# A nanobody against an actinomycete carrier domain

The target is a carrier domain-containing protein from Actinomycetes.

Target sequence: MERQRKMIDVWSEVFKKPVTAETDFFDDLEGDSMTAAAVAHWAGLEFGVTVPIEEVFERPTPAELTAYVDELLAG

Starting nanobody (VHH) sequence: QLQLVESGGGLVQAGGSMRLSCAASGSISLDNMGWHRQAPGKQRELVAAILGDGTLYDDSVKGRFTISRDNTKNTVYLQMNSLKVEDTAVYYCARGDTSNPGETYWGQGTQVTVSS

Modelled complex:
């Protein structure tokens, strides 16, 4: 919950729009490679991990990308 | 095809200033644009971006670098002040494409060398 809230904030800052845990990077935000790079960059800094840009494309909601981060931190 | 051409790089002393330009062959008014840099032996990293109506900066350059766009000239700028030796890198202009989200369009890069 804490990480998901922080992930939502990262996405909201990148897109300058309200974002929820289920907001879709492509369908709802019209994301592209530049916004994906920004999301990956700032999510990585926020959580102290490396987030590959392709994971943003493969996990296109804050909930799904947070689950990826949770797996990295649990390992 | 859209082309991006960077210019304005060169040699500068630490503490100095430099402005990079990125001229596009077509309209950039609706596009996400940015600058990345690659220092020797390091990965290309995000420096600054114009994403929609906002700007974002890496913490290492915040307060020293300013990204801007002139849509009438189809040009993106990076104003770099208070330059440090650590800013030495090849600087690349980048453009996204919402119709092809996996695509990034890159310029050829311009070398910035900061001497102490």
């Amino acid at each position: 919950m804490e990480r998901q809230r922080k992930m939502i904030d990262v996405w909201s800052e990148v897109f300058k729009k309200p974002v929820t845990a289920e907001t879709d990077f492509f369908d709802d935000l019209e994301g592209d490679s530049m916004t994906a790079a920004a999301v990956a960059h700032w999510a990585g800094l926020e959580f102290g991990v490396t987030v590959p840009i392709e994971e943003v494309f493969e996990r296109p909601t804050p909930a799904e990308l947070t689950a990826y981060v949770d797996e990295l931190l649990a390992g | 095809q859209l082309q991006l051409v960077e210019s304005g790089g060169g040699l500068v002393q630490a503490g100095g200033s430099m402005r990079l330009s990125c001229a596009a062959s077509g309209s950039i008014s609706l596009d996400n644009m940015g600058w990345h840099r690659q220092a020797p032996g390091k990965q290309r990293e995000l420096v600054a971006a114009i994403l929609g109506d906002g700007t974002l900066y890496d913490d290492s350059v915040k307060g020293r670098f300013t990204i801007s766009r002139d849509n009438t000239k189809n040009t993106v700028y990076l104003q770099m002040n208070s330059l440090k030796v650590e800013d030495t890198a090849v600087y690349y202009c980048a453009r996204g494409d919402t119709s092809n989200p996996g695509e990034t369009y890159w310029g050829q890069g311009t070398q910035v060398t900061v001497s102490s």

Every structure and outcome here is computed, with each candidate judged by how its predicted interface scores and none by experiment.

## Around target Asp32, Ser33 and Met34

The first candidate, N32Y in CDR1, scores far below the starting design, which remains the parent sequence. Binder Asn32 hydrogen-bonds to target Asp32 and rests against both that residue and target Met34. With tyrosine, no reliable arrangement of the complex emerges. The ring is probably too large for a site where a short amide fits and donates a hydrogen bond.

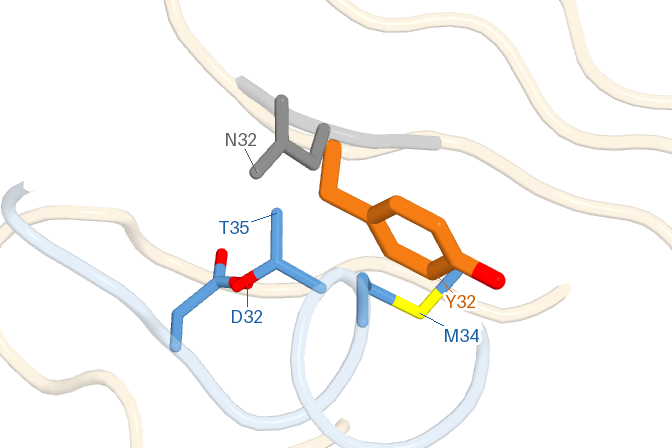
N32Y overlaid on the parent pose near target Asp32, Met34 and Thr35, with the old side chain in gray, the new one in orange and target residues in blue. These views use one predicted model apiece and draw its polar contacts as dashes; the description keeps to bonds found in a majority of the models.

L51D, in CDR2, is predicted to destabilize the complex severely and is dropped. Binder Leu51 lies against target Met34, a natural pairing of nonpolar side chains, whereas the aspartate variant cannot be placed with confidence. The cost of burying a charge beside methionine is a likely cause.

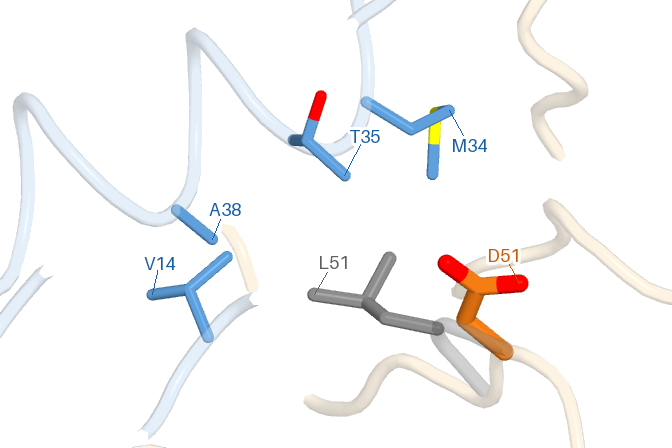
L51D overlaid on the parent pose, with target Val14, Met34, Thr35 and Ala38.

The CDR3 mutation T104S leaves predicted binding essentially unchanged. Serine keeps threonine's hydroxyl and its hydrogen bond to target Ser33, which suggests that the methyl group matters little. Binder Ala94 loses touch with target Met34, and binder Pro101 loses its backbone hydrogen bond to Ser33, without evident cost. The parent sequence keeps Thr104.

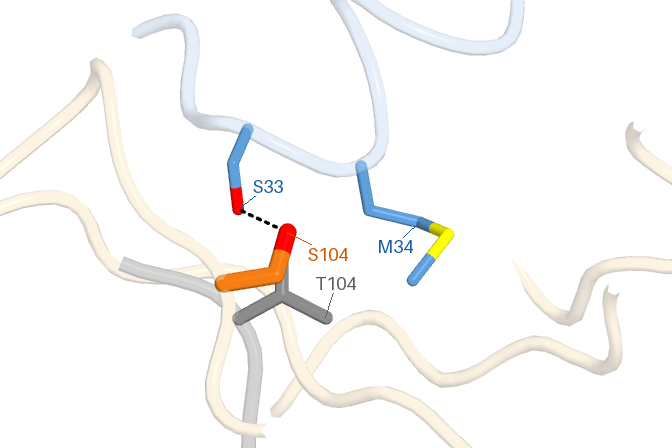
T104S beside target Ser33 and Met34.

With G34N in CDR1, the candidate scores above the parent sequence and replaces it. Binder Gly34 only grazes target Met34, while asparagine lies against that residue and hydrogen-bonds to its backbone. The small amide appears to fill spare room while satisfying a polar group on the target.

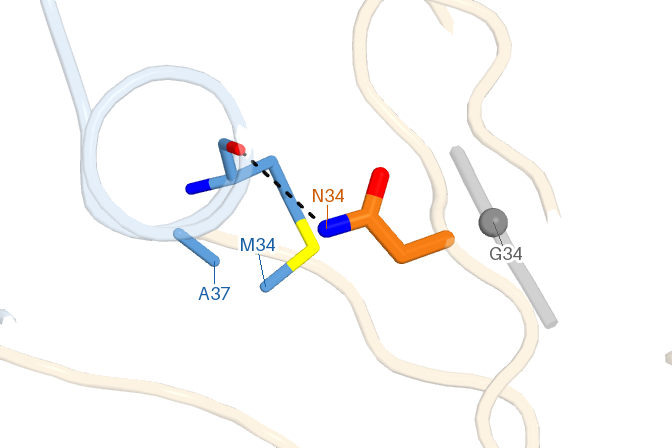
G34N beside target Met34 and Ala37.

## Target Lys16, Phe26 and Phe57

G54P+G102Y is predicted to stabilize the complex, and both mutations join Asn34 in the parent sequence. In CDR2, Pro54 settles against target Lys16, which glycine hardly reaches. In CDR3, Tyr102 turns a glancing contact with target Phe57 into packing against both Phe26 and Phe57, good partners for an aromatic ring. Elsewhere, binder Leu46 picks up target Ala38 and binder Pro101 picks up target Asp32, while binder Leu56 lets go of target Glu13. This candidate alone cannot divide the gain between its two mutations.

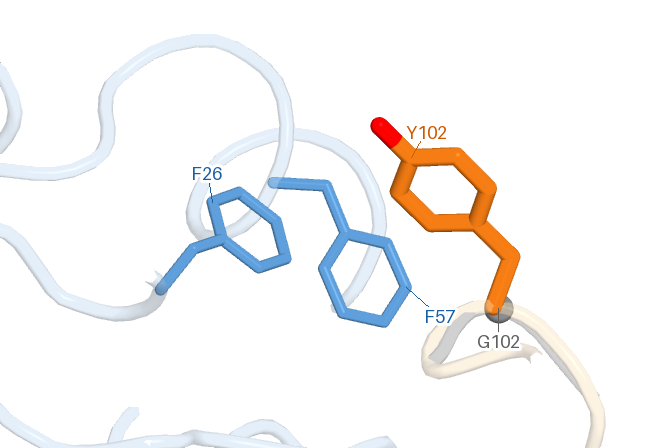
G102Y with target Phe26 and Phe57.

## CDR1 and CDR3 along target Asp32 to Met34

N32R+Y57F, spanning CDR1 and CDR2, scores far below the parent sequence and is set aside. No dependable pose is found. Arginine replaces the asparagine that bonds to target Asp32, while binder Tyr57 only brushes target Trp42. Although arginine could in principle pair with aspartate, its length may be as hard to accommodate as tyrosine's bulk seems to be at position 32. The second mutation leaves that reading uncertain.

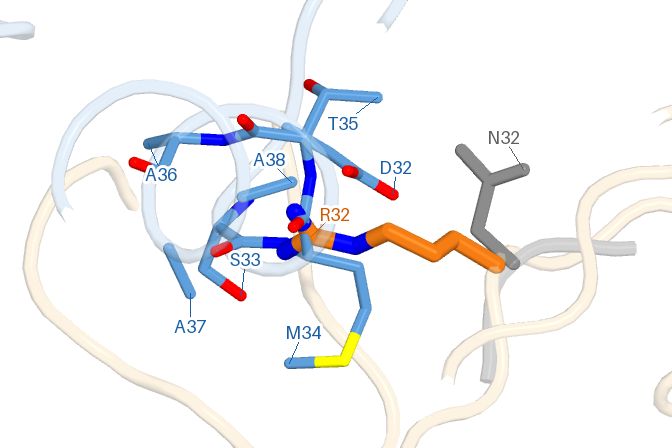
N32R overlaid on the parent pose, along target Asp32 through Ala38.

R95Y, in CDR3, is predicted to diminish binding sharply, so Arg95 stays. This arginine has only marginal contact with target Ser33 and Met34, yet the variant has no convincing placement. The contacts do not explain the loss; perhaps Arg95 supports the shape of its loop.

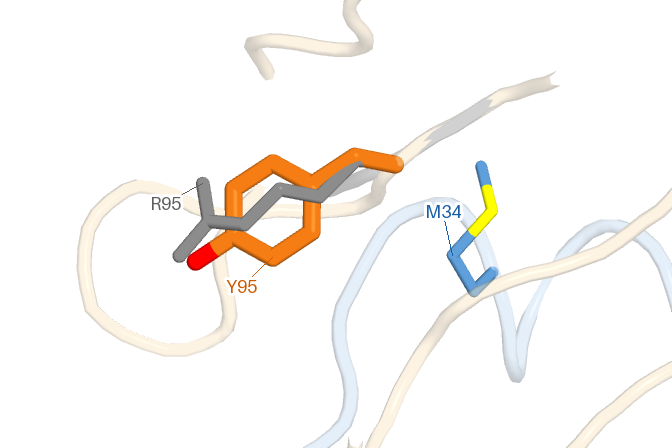
R95Y overlaid on the parent pose near target Met34.

One residue along, G96L scores far below the parent sequence and is discarded. Binder Gly96 skims target Asp32, Ser33 and Met34, and with leucine the model cannot settle on a complex. There may be no room for a large side chain, or CDR3 may need a backbone conformation that glycine adopts easily.

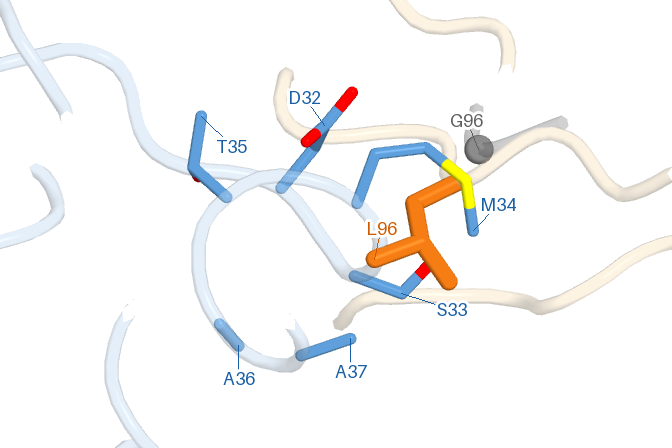
G96L overlaid on the parent pose, along target Asp32 through Ala37.

N34G+P54G restores two starting glycines and scores about level with the parent sequence. Binder position 34 gives up its hydrogen bond and most of its contact with target Met34, and position 54 no longer rests on target Lys16. The lost contacts do not account for so neutral a result. Because this candidate differs from the start only by G102Y, the tyrosine appears able to sustain the improvement alone. The parent sequence retains Asn34 and Pro54.

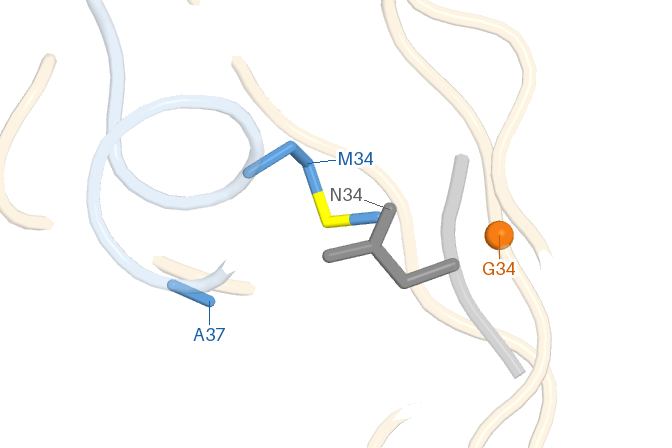
N34G beside target Met34 and Ala37.

## The target helix from Met34 to Trp42

D58S, in CDR2, is predicted to diminish binding and is not kept. Binder Asp58 hydrogen-bonds to target His41, whereas serine makes only faint contact with His41 and Trp42. The shorter, uncharged side chain probably cannot reach the histidine as the carboxylate does.

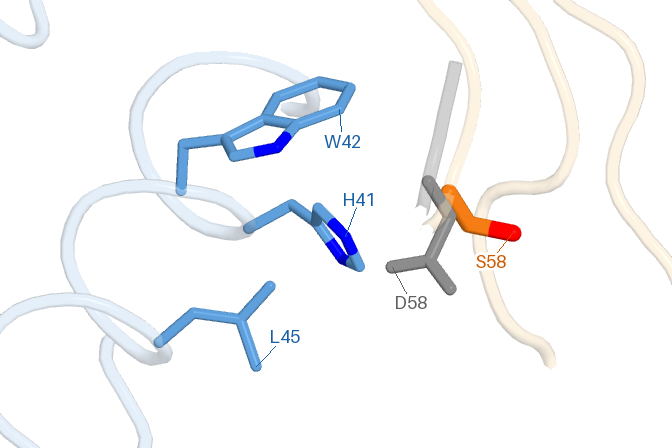
D58S with target His41, Trp42 and Leu45.

The L51N candidate scores below the parent sequence, so Leu51 remains. At this stage the leucine lies against target Met34 and Thr35. Asparagine keeps the Thr35 contact and adds a hydrogen bond to the backbone of target Val14, but loses Met34. Together with L51D, this suggests that the site prefers a nonpolar side chain, and that the new bond does not repay the lost packing.

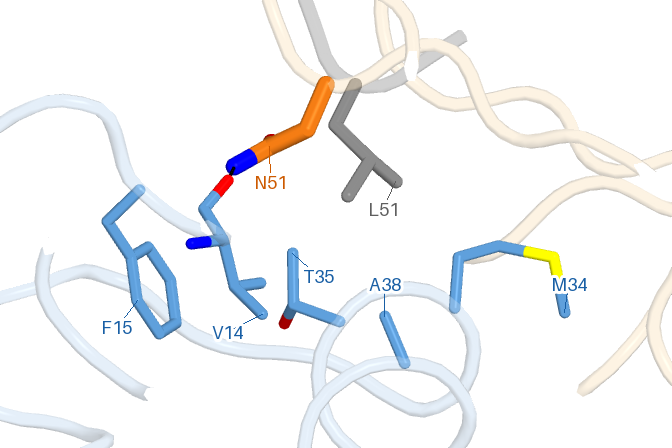
L51N among target Val14, Phe15, Met34, Thr35 and Ala38.

N34L is predicted to destabilize the complex greatly and is rejected. Leucine still meets target Met34 but cannot hydrogen-bond to its backbone. Binder Thr104 gains contact with Met34, while packing is lost between binder Asn32 and target Asp32 and between binder Leu56 and target Val14. Glycine also lacks the bond and is tolerated much better, so the likelier problem is that leucine's nonpolar bulk disturbs the surrounding fit.

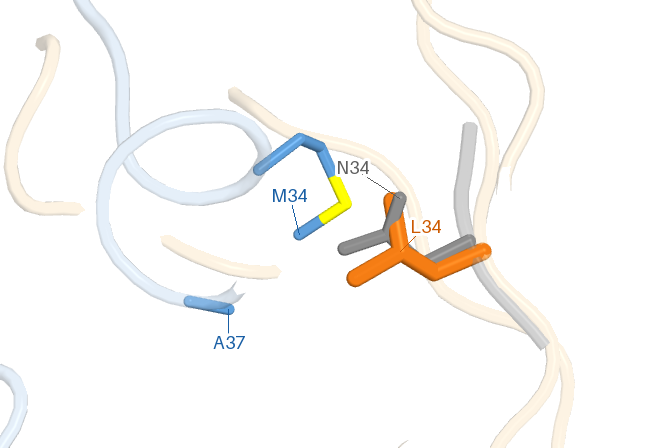
N34L beside target Met34 and Ala37.

The CDR2 pair Y57F+D58G scores far below the parent sequence, which stands. Phe57, like tyrosine, has little contact with target Trp42. Gly58 forfeits the hydrogen bond to target His41, and binder Leu46 parts from target Ala38. The missing bond echoes D58S, but the larger penalty could reflect glycine's flexibility, the loss of the tyrosine hydroxyl, or both.

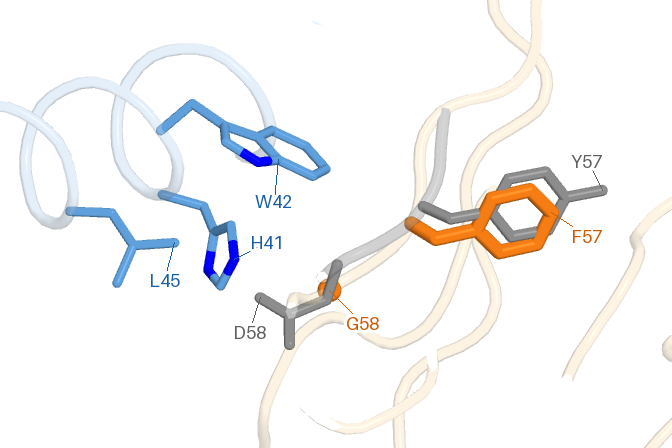
Y57F+D58G with target His41, Trp42 and Leu45.

## The CDR2 and CDR3 loops

For Y57L+D97K, predicted binding is greatly diminished, and neither mutation is carried forward. In the parent, binder Tyr57 and Asp97 sit at the fringes of target Trp42 and Asp32, respectively. A lysine near that target aspartate might look complementary, but the candidate yields no trustworthy pose. Either mutation could upset the shape of a loop, and their effects cannot be separated.

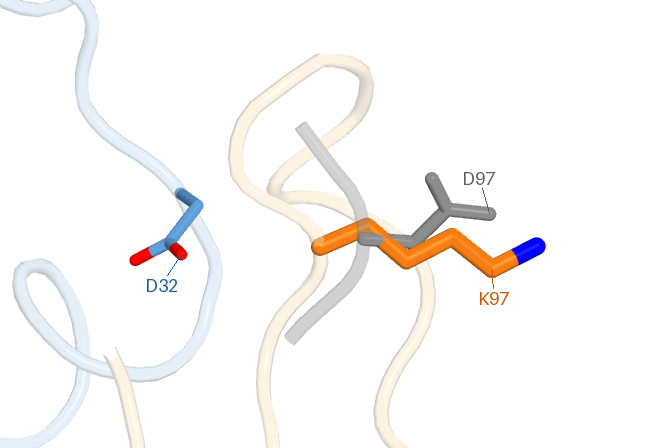
D97K overlaid on the parent pose near target Asp32.

T55N, in CDR2, is predicted to boost binding and enters the parent sequence. Neither threonine nor asparagine makes a lasting contact with the target here. However, neighboring Pro54 gains a hydrogen bond through its backbone to target Lys16, while binder Pro101 loses contact with target Asp32. The benefit seems indirect: asparagine suits tight turns and may help the loop present its backbone to the lysine.

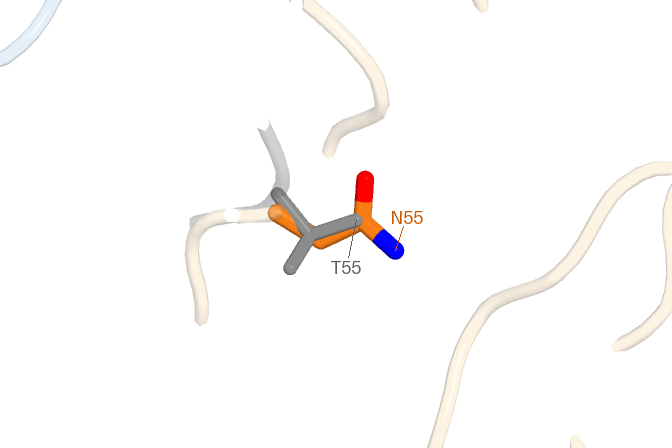
T55N, with no target residue close enough to be drawn.

N55T+Y102A scores far below the parent sequence and is not adopted. With threonine back at position 55, the bond from binder Pro54 to target Lys16 disappears. In CDR3, Ala102 still touches target Phe57 but no longer reaches Phe26. The drop is larger than the gain from T55N, which suggests that removing the aromatic ring carries a cost of its own.

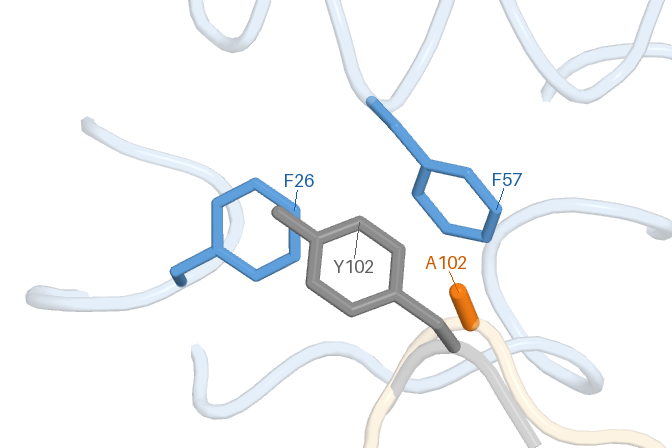
Y102A with target Phe26 and Phe57.

L56Y, in CDR2, is predicted to destabilize the complex severely, leaving the parent sequence as it is. Binder Leu56 nestles against target Val14 and Trp42, and the tyrosine variant finds no reliable fit. This nonpolar patch probably has room for leucine but not for a longer, rigid ring with a polar tip.

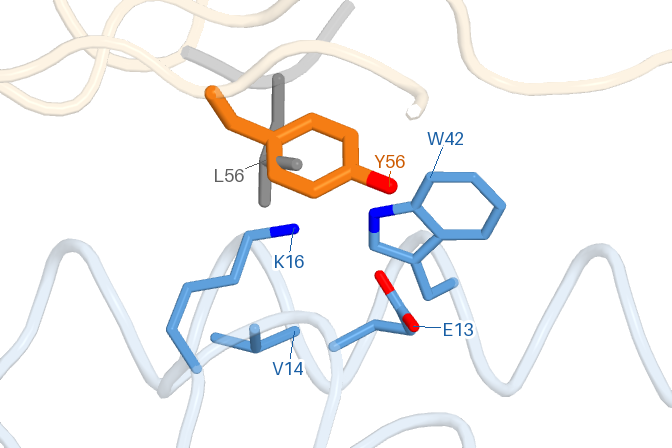
L56Y overlaid on the parent pose, with target Glu13, Val14, Lys16 and Trp42.

## The whole interface

The best design overall carries G34N+G54P+T55N+G102Y. It scores far above the starting design, and its interface is predicted with confidence.

Final sequence: QLQLVESGGGLVQAGGSMRLSCAASGSISLDNMNWHRQAPGKQRELVAAILGDPNLYDDSVKGRFTISRDNTKNTVYLQMNSLKVEDTAVYYCARGDTSNPYETYWGQGTQVTVSS

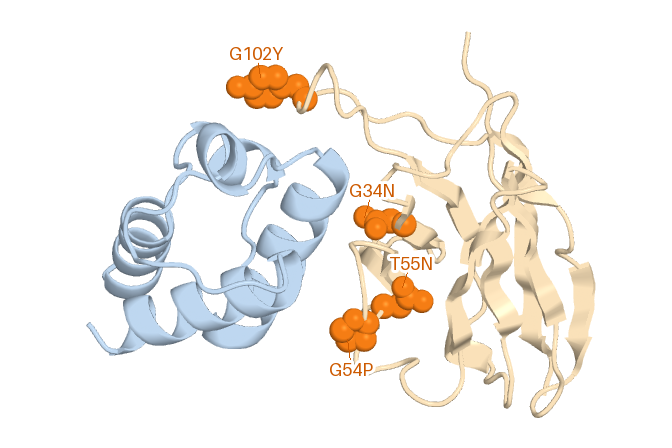
The whole final complex, with the target in pale blue, the binder in pale orange and the side chains that differ from the start as orange spheres.

The predictions favor a binder that meets target Asp32, Ser33 and Met34 with compact side chains and well-placed hydrogen bonds. Binder Asn32 bonds to Asp32, while the backbones of binder Pro101 and Glu103 and a hydroxyl at position 104, from threonine or serine, engage Ser33. Target Met34 is covered by binder Leu51, Ala94 and Asn34, although glycine at position 34 is tolerated in a design carrying Tyr102.

Around that center, the favored binder offers an aromatic ring at position 102 to target Phe26 and Phe57, leucine at 56 to target Val14 and Trp42, and aspartate at 58 to target His41. Its Pro54–Asn55 segment presents a backbone hydrogen bond to target Lys16. Framework Leu46, never varied, lies against target Ala38, His41 and Trp42.

The predictions disfavor bulkier replacements at binder positions 32, 56 and 96, leucine at 34, polar or charged groups at 51, and shortened side chains at 58 and probably 102. They also argue for keeping Arg95 and, less certainly, Tyr57 and Asp97, since a residue with little target contact is not necessarily free to change.